# Mutating a minibinder against a bacterial DUF1844 protein

A proline, with a leucine right after it, sits in a loop of this bacterial DUF1844 domain-containing protein. That loop and the neighbouring helices formed the site for an 89-residue minibinder. Every structure and binding effect described here was computed, and none was measured.

Target sequence: MQQQFSFGGKPTFLGFVQTMAANALIALGEVSNPLTGKQEVNLPQAKYAIDLLEMLKEKTQGNLTDDEQAELERVLTELRLKFVSVYNRLKEEVR

Starting binder: SNKVPPKELVKQAKKSGLGSAYLFLLGELYAAGQVEYTIEDIAEILDAFFSDGDPNAPKTQEQIIEFVSEHEELVEVHEKTLEKAKAAQ

Computed backbone of the complex, before any changes:
């Protein structure tokens, strides 16, 4: 289950989750933006990507395989922790 | 050029804890012709990130070229990329 990697094929649920998670990572400044080569924080954009995944979790409730559910939960947990960490770091730097 | 060196990109992906998601997006952008990485760069990134224990990961330049080529809507863009990769041999 772990780390099945495929791109360029038909859309899958986990493929979409991975795309949104990557967008959140980029917006959190955790990885470089592959289009610009820059690492920059955009918290509103990160929040939007995380909120989209939360909406997806609600709309798919009861309709996911165990593996799909576990991966979505793992991704959301990791992204929420990163969001709080980045938010707190930037809040301290402003002061 | 906006290209982060492959080794640095792999380091960022591993540190993130969500590297598979990040590399999935990189692969989609590569297939769409949106990034400056060569097929050799993609192969290096994927090989360095994935262990030998993942039989489904693309492992060679040929596997990556085949994977990308299945995306027929981008054939023209990828034909230019493939020609450059072949010429570099």
């Amino acid at each position: 289950m772990q780390q099945q990697f495929s791109f360029g094929g038909k859309p899958t649920f986990l493929g979409f989750v991975q795309t949104m998670a990557a967008n959140a990572l980029i917006a959190l400044g955790e990885v470089s933006n592959p289009l610009t080569g820059k690492q920059e924080v955009n918290l509103p954009q990160a929040k939007y990507a995380i909120d989209l995944l939360e909406m997806l979790k609600e709309k798919t409730q009861g309709n996911l395989t165990d593996d799909e559910q576990a991966e979505l939960e793992r991704v959301l947990t990791e992204l929420r922790l990163k969001f709080v960490s980045v938010y707190n770091r930037l809040k301290e730097e402003v002061r | 050029s906006n290209k982060v060196p492959p080794k640095e990109l792999v380091k960022q992906a591993k540190k993130s804890g969500l590297g598979s998601a990040y590399l999935f997006l990189l692969g989609e952008l590569y297939a769409a012709g949106q990034v400056e990485y060569t097929i050799e760069d993609i192969a290096e990134i994927l090989d360095a990130f994935f262990s030998d224990g993942d039989p489904n990961a693309p492992k060679t330049q040929e596997q990556i070229i085949e994977f990308v080529s299945e995306h027929e809507e981008l054939v023209e863009v990828h034909e230019k990329t493939l020609e450059k990769a072949k010429a570099a041999q």

Each trial mutated the parent, meaning the best design so far. Target residues are always marked as such, as in target P34, and all others belong to the binder.

## Trial 1: Q to N at position 12, L to Y at 18, L to N at 23

Q12 lay against target V31 and hydrogen-bonded to target S32 and Q39. L18 nestled among target L25, V75, E78 and L79, while L23 had no lasting contact.

The variant was predicted to underperform the parent badly, with no reliable bound position. Asparagine may have been too short for glutamine's bonds, and tyrosine too bulky for leucine's place.

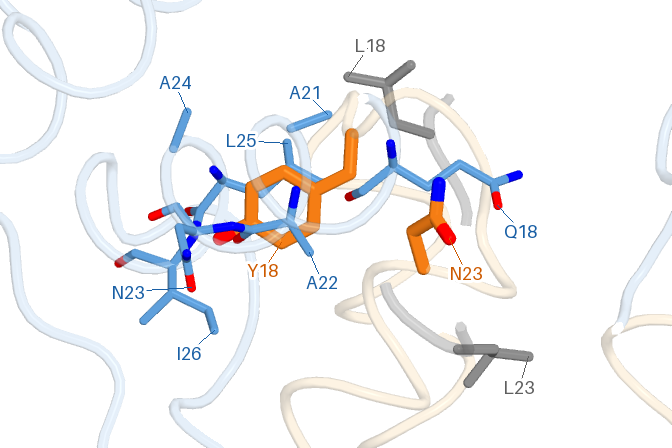
L to Y at position 18 and L to N at 23 on the parent's pose (old side chains gray, new orange), with target Q18, A22 and L25 in blue. Dashes in these pictures mark polar contacts in a single prediction; only those that persist from model to model count as bonds in the text.

## Trial 2: V to N at position 4, L to G at 46

V4, in the opening loop, touched target G37. L46, in helix 3, was off the interface.

Predicted affinity was far lower than the parent's, and the binder could not be placed with confidence. Glycine is a poor helix former, so it may have loosened the fold.

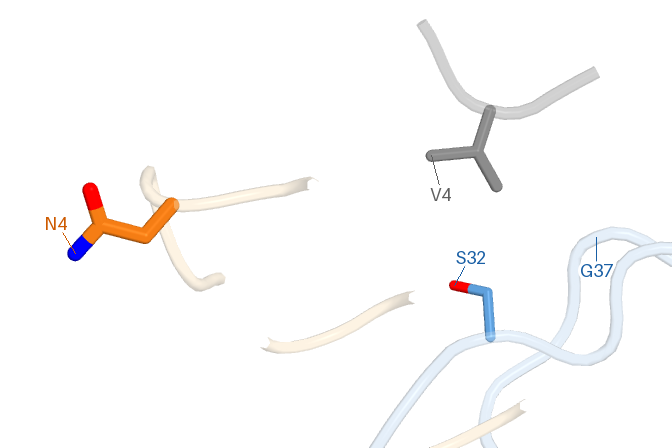
V to N at position 4 on the parent's pose, beside target S32 and G37.

## Trial 3: N to P at position 2, I to L at 64

N2 rested on target T36, while I64 in helix 4 had no steady target partner.

With these mutations, predicted binding weakened sharply. Yet P2 still touched target T36 and L64 stayed off the interface, so the contacts do not explain the loss.

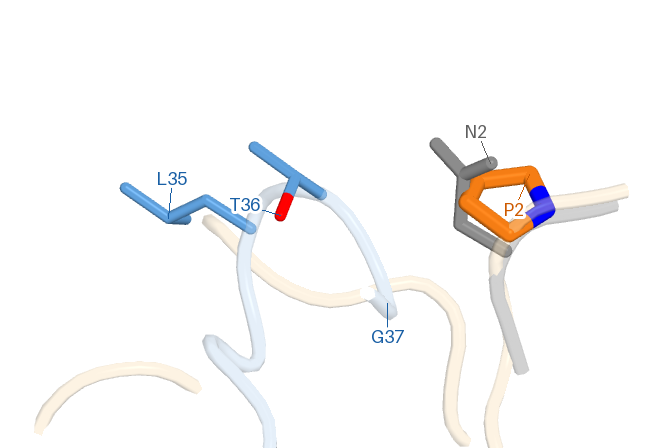
N to P at position 2, with target L35, T36 and G37.

## Trial 4: Q to M at position 12, E to I at 28, F to W at 49

Of these three, only Q12 held the target, bonding from helix 1 to target S32 and Q39.

The combination strongly hindered modelled binding and left the pose uncertain. Methionine lacks the amide that made those bonds, though the other mutations could also have disturbed helices 2 and 3.

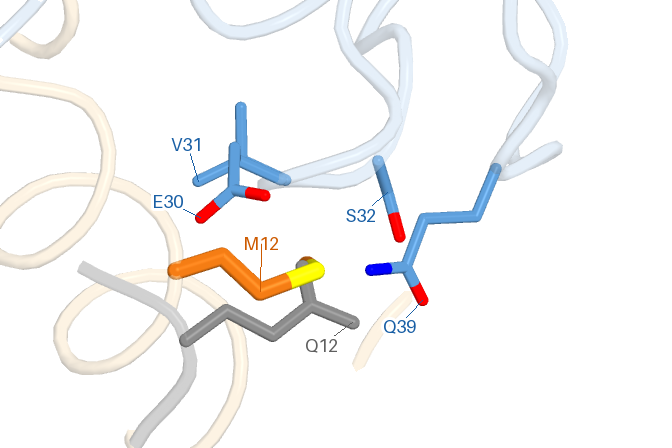
Q to M at position 12 on the parent's pose, near target V31, S32 and Q39.

## Trial 5: G to D at position 17, E to Q at 28, L to F at 29

G17, linking the first two helices, bonded through its backbone to target R74. L29 met target P34 and L35, and E28 made no regular contact.

This binder fell far short of the parent in the prediction, and no dependable complex emerged. The turn may need glycine's flexibility, or phenylalanine may have crowded the target loop.

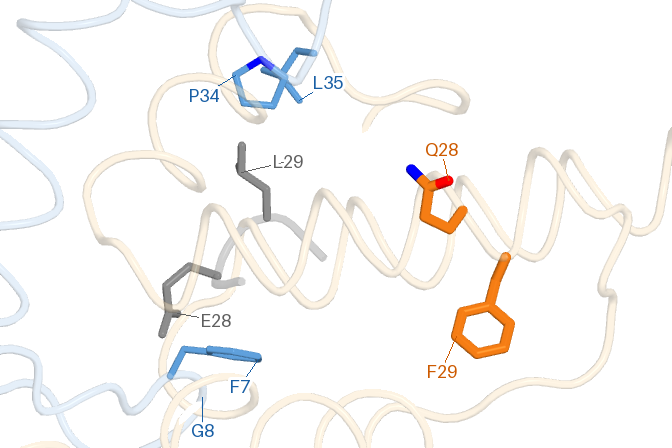
E to Q at position 28 and L to F at 29 on the parent's pose, with target P34 and L35.

## Trial 6: L to A at position 18, A to P at 21

Both sites lay in helix 2, with L18 against the patch around target L25 and V75, and A21 against target Q18.

Computed affinity was much lower, with no clear pose. Alanine probably left the patch underfilled, and proline, lacking a backbone NH, may have distorted the helix.

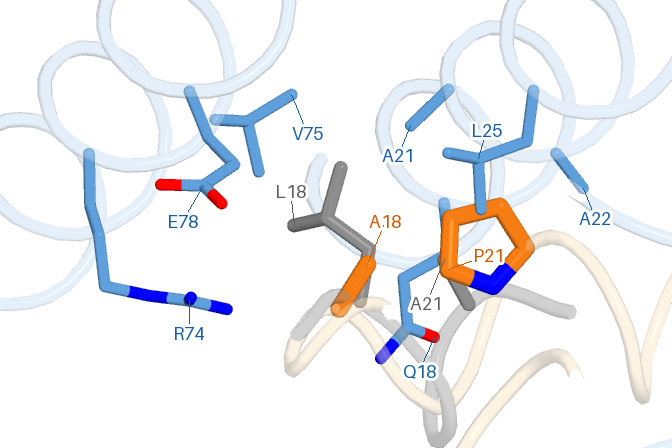
L to A at position 18 and A to P at 21 on the parent's pose, facing target Q18, L25 and V75.

## Trial 7: S to R at position 20, A to S at 21

In helix 2, S20 grazed target Q18, and A21 sat against the same residue.

With this pair, predicted binding improved, and the variant became the parent. The pose shifted, letting S21 hydrogen-bond to target Q18 and lie against target Q18 and A22, while R20 still only grazed target Q18. A small hydroxyl meeting an amide is a plausible source of the gain, although neither mutation was tried alone.

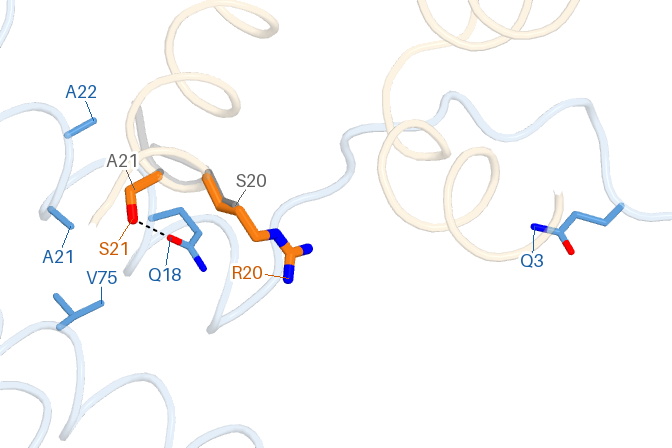
S to R at position 20 and A to S at 21, with target Q18, A21 and A22.

## Trial 8: Q to H at position 12, F to N at 24, E to T at 28

Q12 bonded to the target loop, F24 covered target G15 and Q18, and E28 had no steady target partner.

These mutations were predicted to hinder binding severely, and the placement became unreliable. Target G15 has no side chain, leaving room for a ring that a small, polar asparagine probably could not replace. Histidine may also have mismatched the loop's bonding geometry.

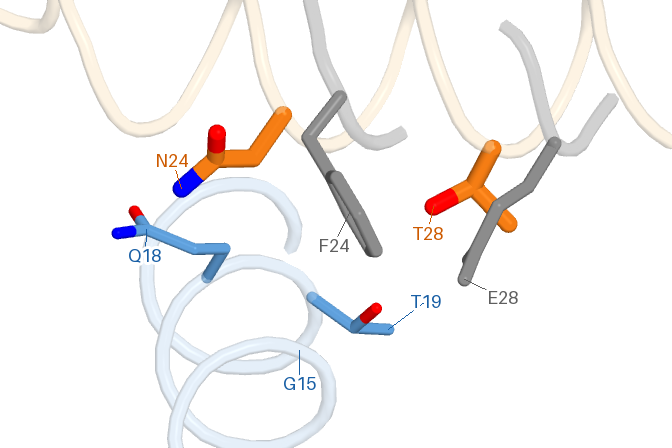
F to N at position 24 and E to T at 28 on the parent's pose, by target G15, Q18 and T19.

## Trial 9: R to L at position 20, F to I at 24, E to W at 28

Along helix 2, R20 brushed target Q18, F24 lay over target G15 and Q18, and E28 made no lasting contact.

The modelled binder greatly underperformed the parent and had no trustworthy pose. Isoleucine is hydrophobic but branched, so the lost flat ring may have mattered, as may the two lost charges.

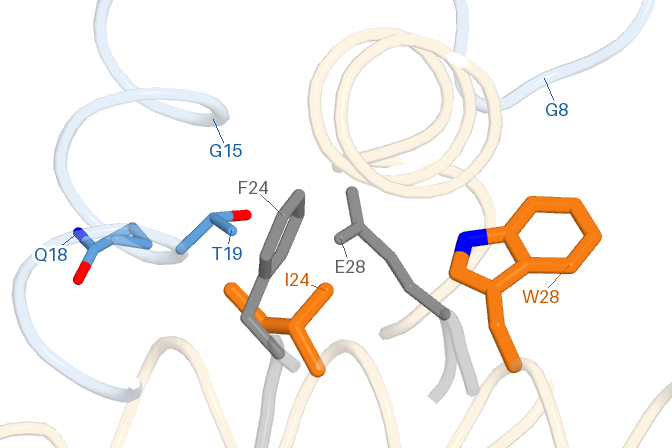
F to I at position 24 and E to W at 28 on the parent's pose, near target G15, Q18 and T19.

## Trial 10: Y to F at position 22, E to K at 70

Y22 fitted against target I26, V31 and P34 and hydrogen-bonded to the backbone of target S32. E70, in a loop, skimmed target G8.

Predicted affinity was lower than the parent's. In a shifted pose, F22 kept the ring contacts but lost the hydrogen bond, and K70 had no steady contact. The missing hydroxyl is the likeliest cause, though the charge reversal may have contributed.

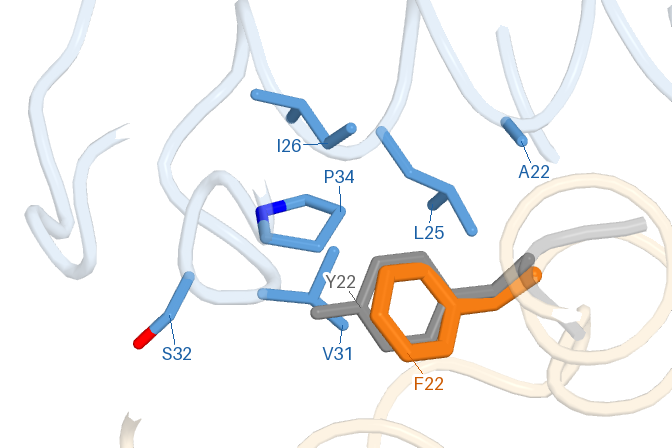
Y to F at position 22, among target I26, V31, S32 and P34.

## Trial 11: A to L at position 13, E to K at 36, E to D at 70

A13, in helix 1, just reached target V31. Of the loop residues, E70 skimmed target G8 and E36 was off the interface.

With these mutations, predicted binding held about steady, and the parent was kept. The pose moved and L13 settled against target V31, while neither K36 nor D70 engaged the target. The added packing apparently brought little, or was offset.

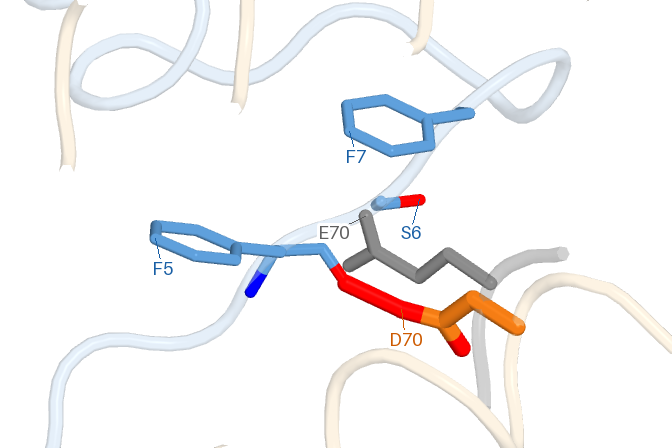
E to D at position 70, with the parent laid onto the new pose, near target F5, S6 and F7.

## Trial 12: Q to N at position 12, V to Q at 35, E to N at 70

Q12 bonded to target S32 and Q39, loop residue V35 leaned on target P34, and E70 lightly touched target G8.

The set greatly hindered computed binding, leaving no convincing pose. A shorter amide at 12 and a polar group against the proline may both have loosened the hold on the target loop.

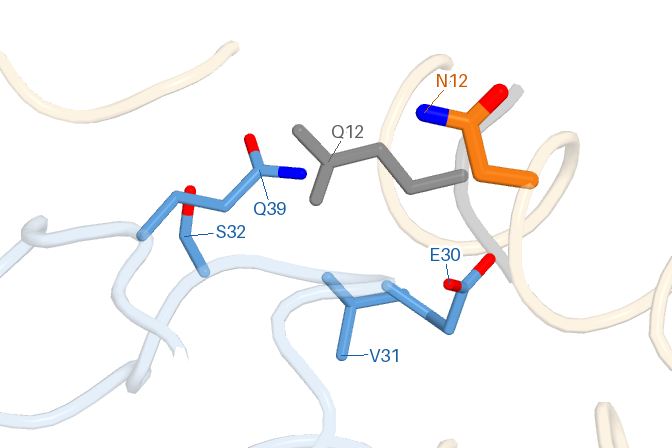
Q to N at position 12, with target V31, S32 and Q39.

## Trial 13: Q to E at position 12, Y to N at 22, F to I at 24

Q12 and Y22 both touched target V31 and bonded to the backbone of target S32. F24 covered target G15 and Q18.

The variant was predicted to perform far below the parent and could not be reliably positioned. Removing two rings probably cost much packing, and charged glutamate cannot donate hydrogen bonds as glutamine does.

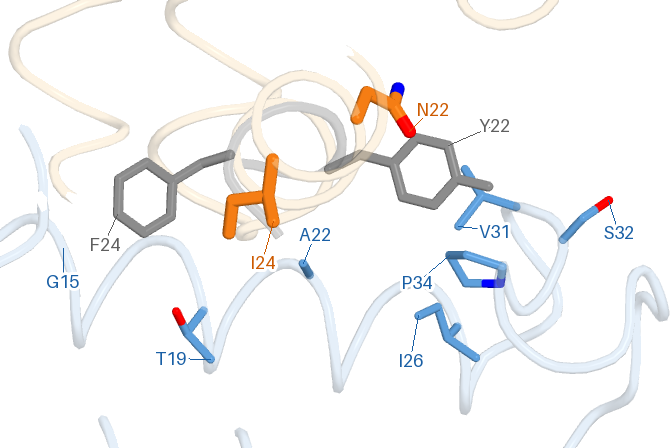
Y to N at position 22 and F to I at 24 on the parent's pose, with target G15, I26, V31 and P34.

## Trial 14: V to Y at position 4, Q to N at 12, L to F at 18

V4 touched target G37, Q12 bonded to target S32 and Q39, and L18 occupied the patch around target L25 and V75.

Modelled affinity was far lower. Y4 gained a bond to the backbone of target T36, F18 additionally reached target A21 and K82, and L9 met target P34. But in the shifted pose N12 made no hydrogen bonds, S16 left target L25, and the backbone bonds from S16 to target K82 and G17 to target R74 vanished. The new contacts apparently could not repay those losses.

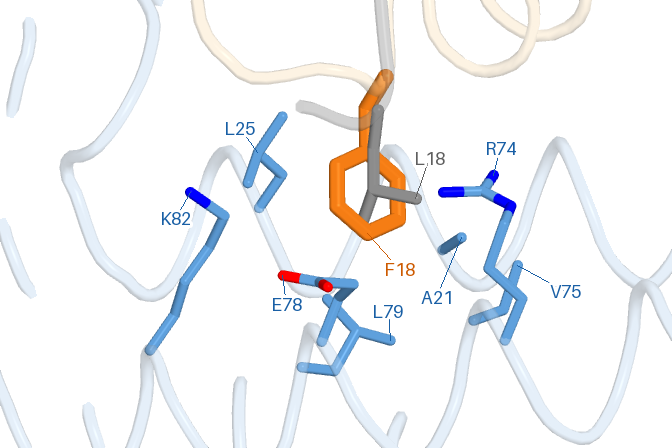
L to F at position 18, among target A21, L25, V75, L79 and K82.

## Trial 15: S to A at position 16, G to Y at 17

S16, ending helix 1, touched target L25. Its backbone bonded to target K82, and that of G17 to target R74.

With both replaced, predicted binding weakened greatly and the pose became doubtful. As in trial 5, the turn may have needed a backbone shape that glycine adopts most easily.

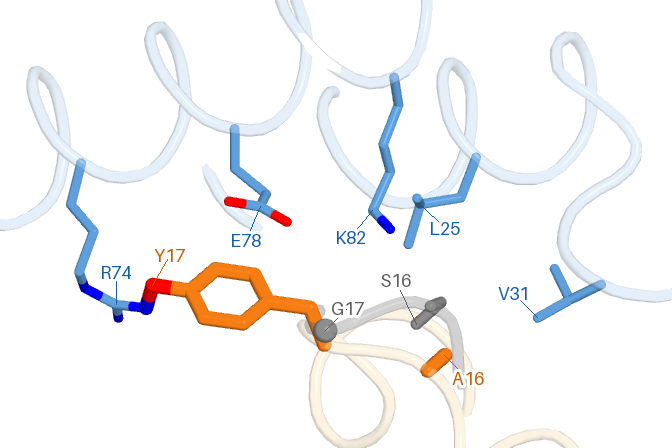
S to A at position 16 and G to Y at 17, near target L25, R74 and K82.

## Trial 16: V to S at position 4, R to S at 20, V to W at 35

V4 and V35 rested on target G37 and P34 respectively, while R20 brushed target Q18.

These mutations hindered predicted binding heavily, with no secure placement. Serine may have offered the target loop too little nonpolar surface and tryptophan too much bulk. The effect of restoring S20 cannot be separated out.

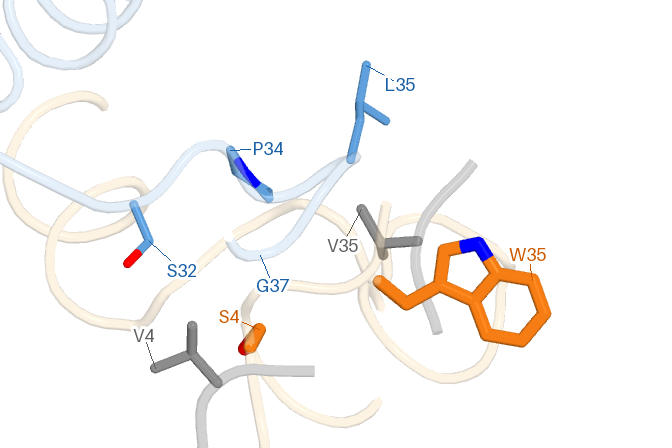
V to S at position 4 and V to W at 35 on the parent's pose, beside target P34, L35 and G37.

## Trial 17: V to L at position 4, Y to W at 22

V4 met target G37. Y22 sat among target I26, V31 and P34 and bonded to target S32.

The binder was computed to underperform the parent by a wide margin. As the pose shifted, L4 merely grazed target S32 and W22 kept only target V31, suggesting that the larger ring fitted poorly. R20 gained a salt bridge to target E71 and S21 reached target A21, evidently without compensating.

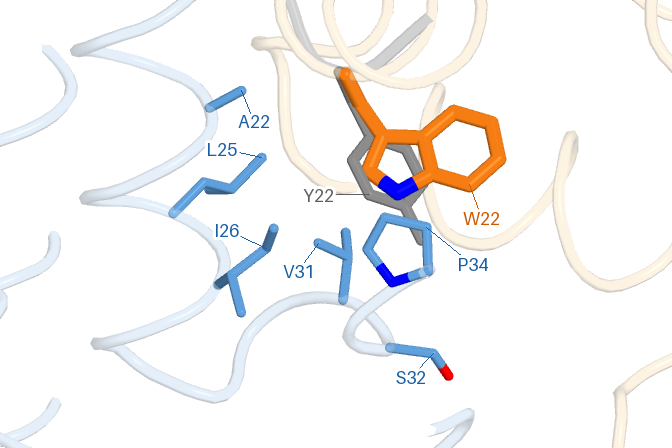
Y to W at position 22, with target I26, V31, S32 and P34.

## Trial 18: Q to L at position 61, E to D at 70, H to L at 78

Q61 in helix 4 and H78 in helix 5 had no steady target contact, and E70 skimmed target G8.

Predicted affinity was far higher, and the variant became the parent. None of the new side chains held the target, so direct contacts do not explain the gain. The pose shifted, bringing S21 against target A21 and R20 into a salt bridge with target E71, though also near the like charge of target R74.

D70 had appeared in trial 11 without a net benefit. The leucines may therefore have steadied or repositioned the helices, but no variant isolated them.

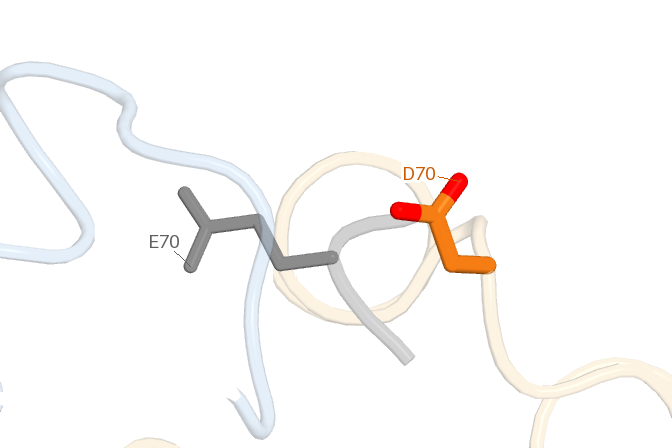
E to D at position 70, with the earlier parent laid onto the new pose and no target residue close enough to draw.

## The resulting design

The trial 18 variant was the best overall, predicted to bind far better than the start. It carried R20 and S21 from trial 7, plus L61, D70 and L78.

Final binder: SNKVPPKELVKQAKKSGLGRSYLFLLGELYAAGQVEYTIEDIAEILDAFFSDGDPNAPKTLEQIIEFVSDHEELVEVLEKTLEKAKAAQ

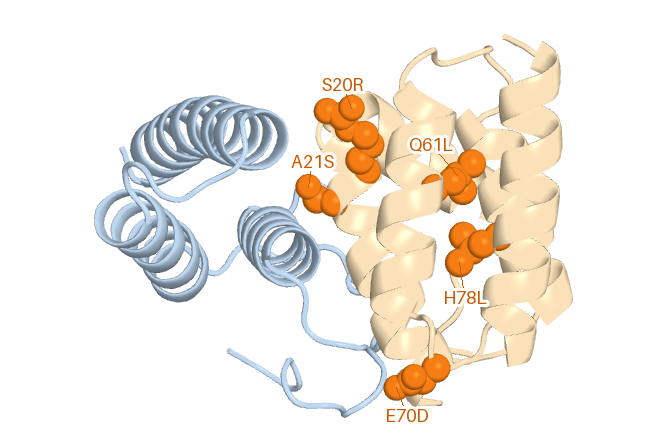
The whole final complex, with the target pale blue, the binder pale orange and the mutated side chains as orange spheres.

## What this target wants from a binder

At the target loop, the predictions favored precise hydrogen bonds within snug packing: glutamine at 12 and tyrosine at 22, both bonded to target S32. Modest aliphatic side chains at 4, 29 and 35 covered target P34, L35 and G37, and N2 added bonds to the loop's backbone.

Along the target helices, they favored leucine at 18 for the patch around target L25 and V75, a flat ring at 24 over target G15, and the S16–G17 turn bonded to target K82 and R74. A small hydroxyl at 21 suited target Q18, arginine at 20 reached target E71, and the binder's L25 lay against target T19 and A22. In the final model, helix 4 also took part, with K59 paired with target D67, E66 against target T12, and F67 on target G15 and T19.

The predictions disfavored variants that replaced Q12, G17 or F24, resized L18, or altered Y22, though these mutations always came with others. Extra bulk at the interface never brought a net predicted gain. The favored route was to preserve those central contacts, add small polar matches beside them, and explore the supporting helices.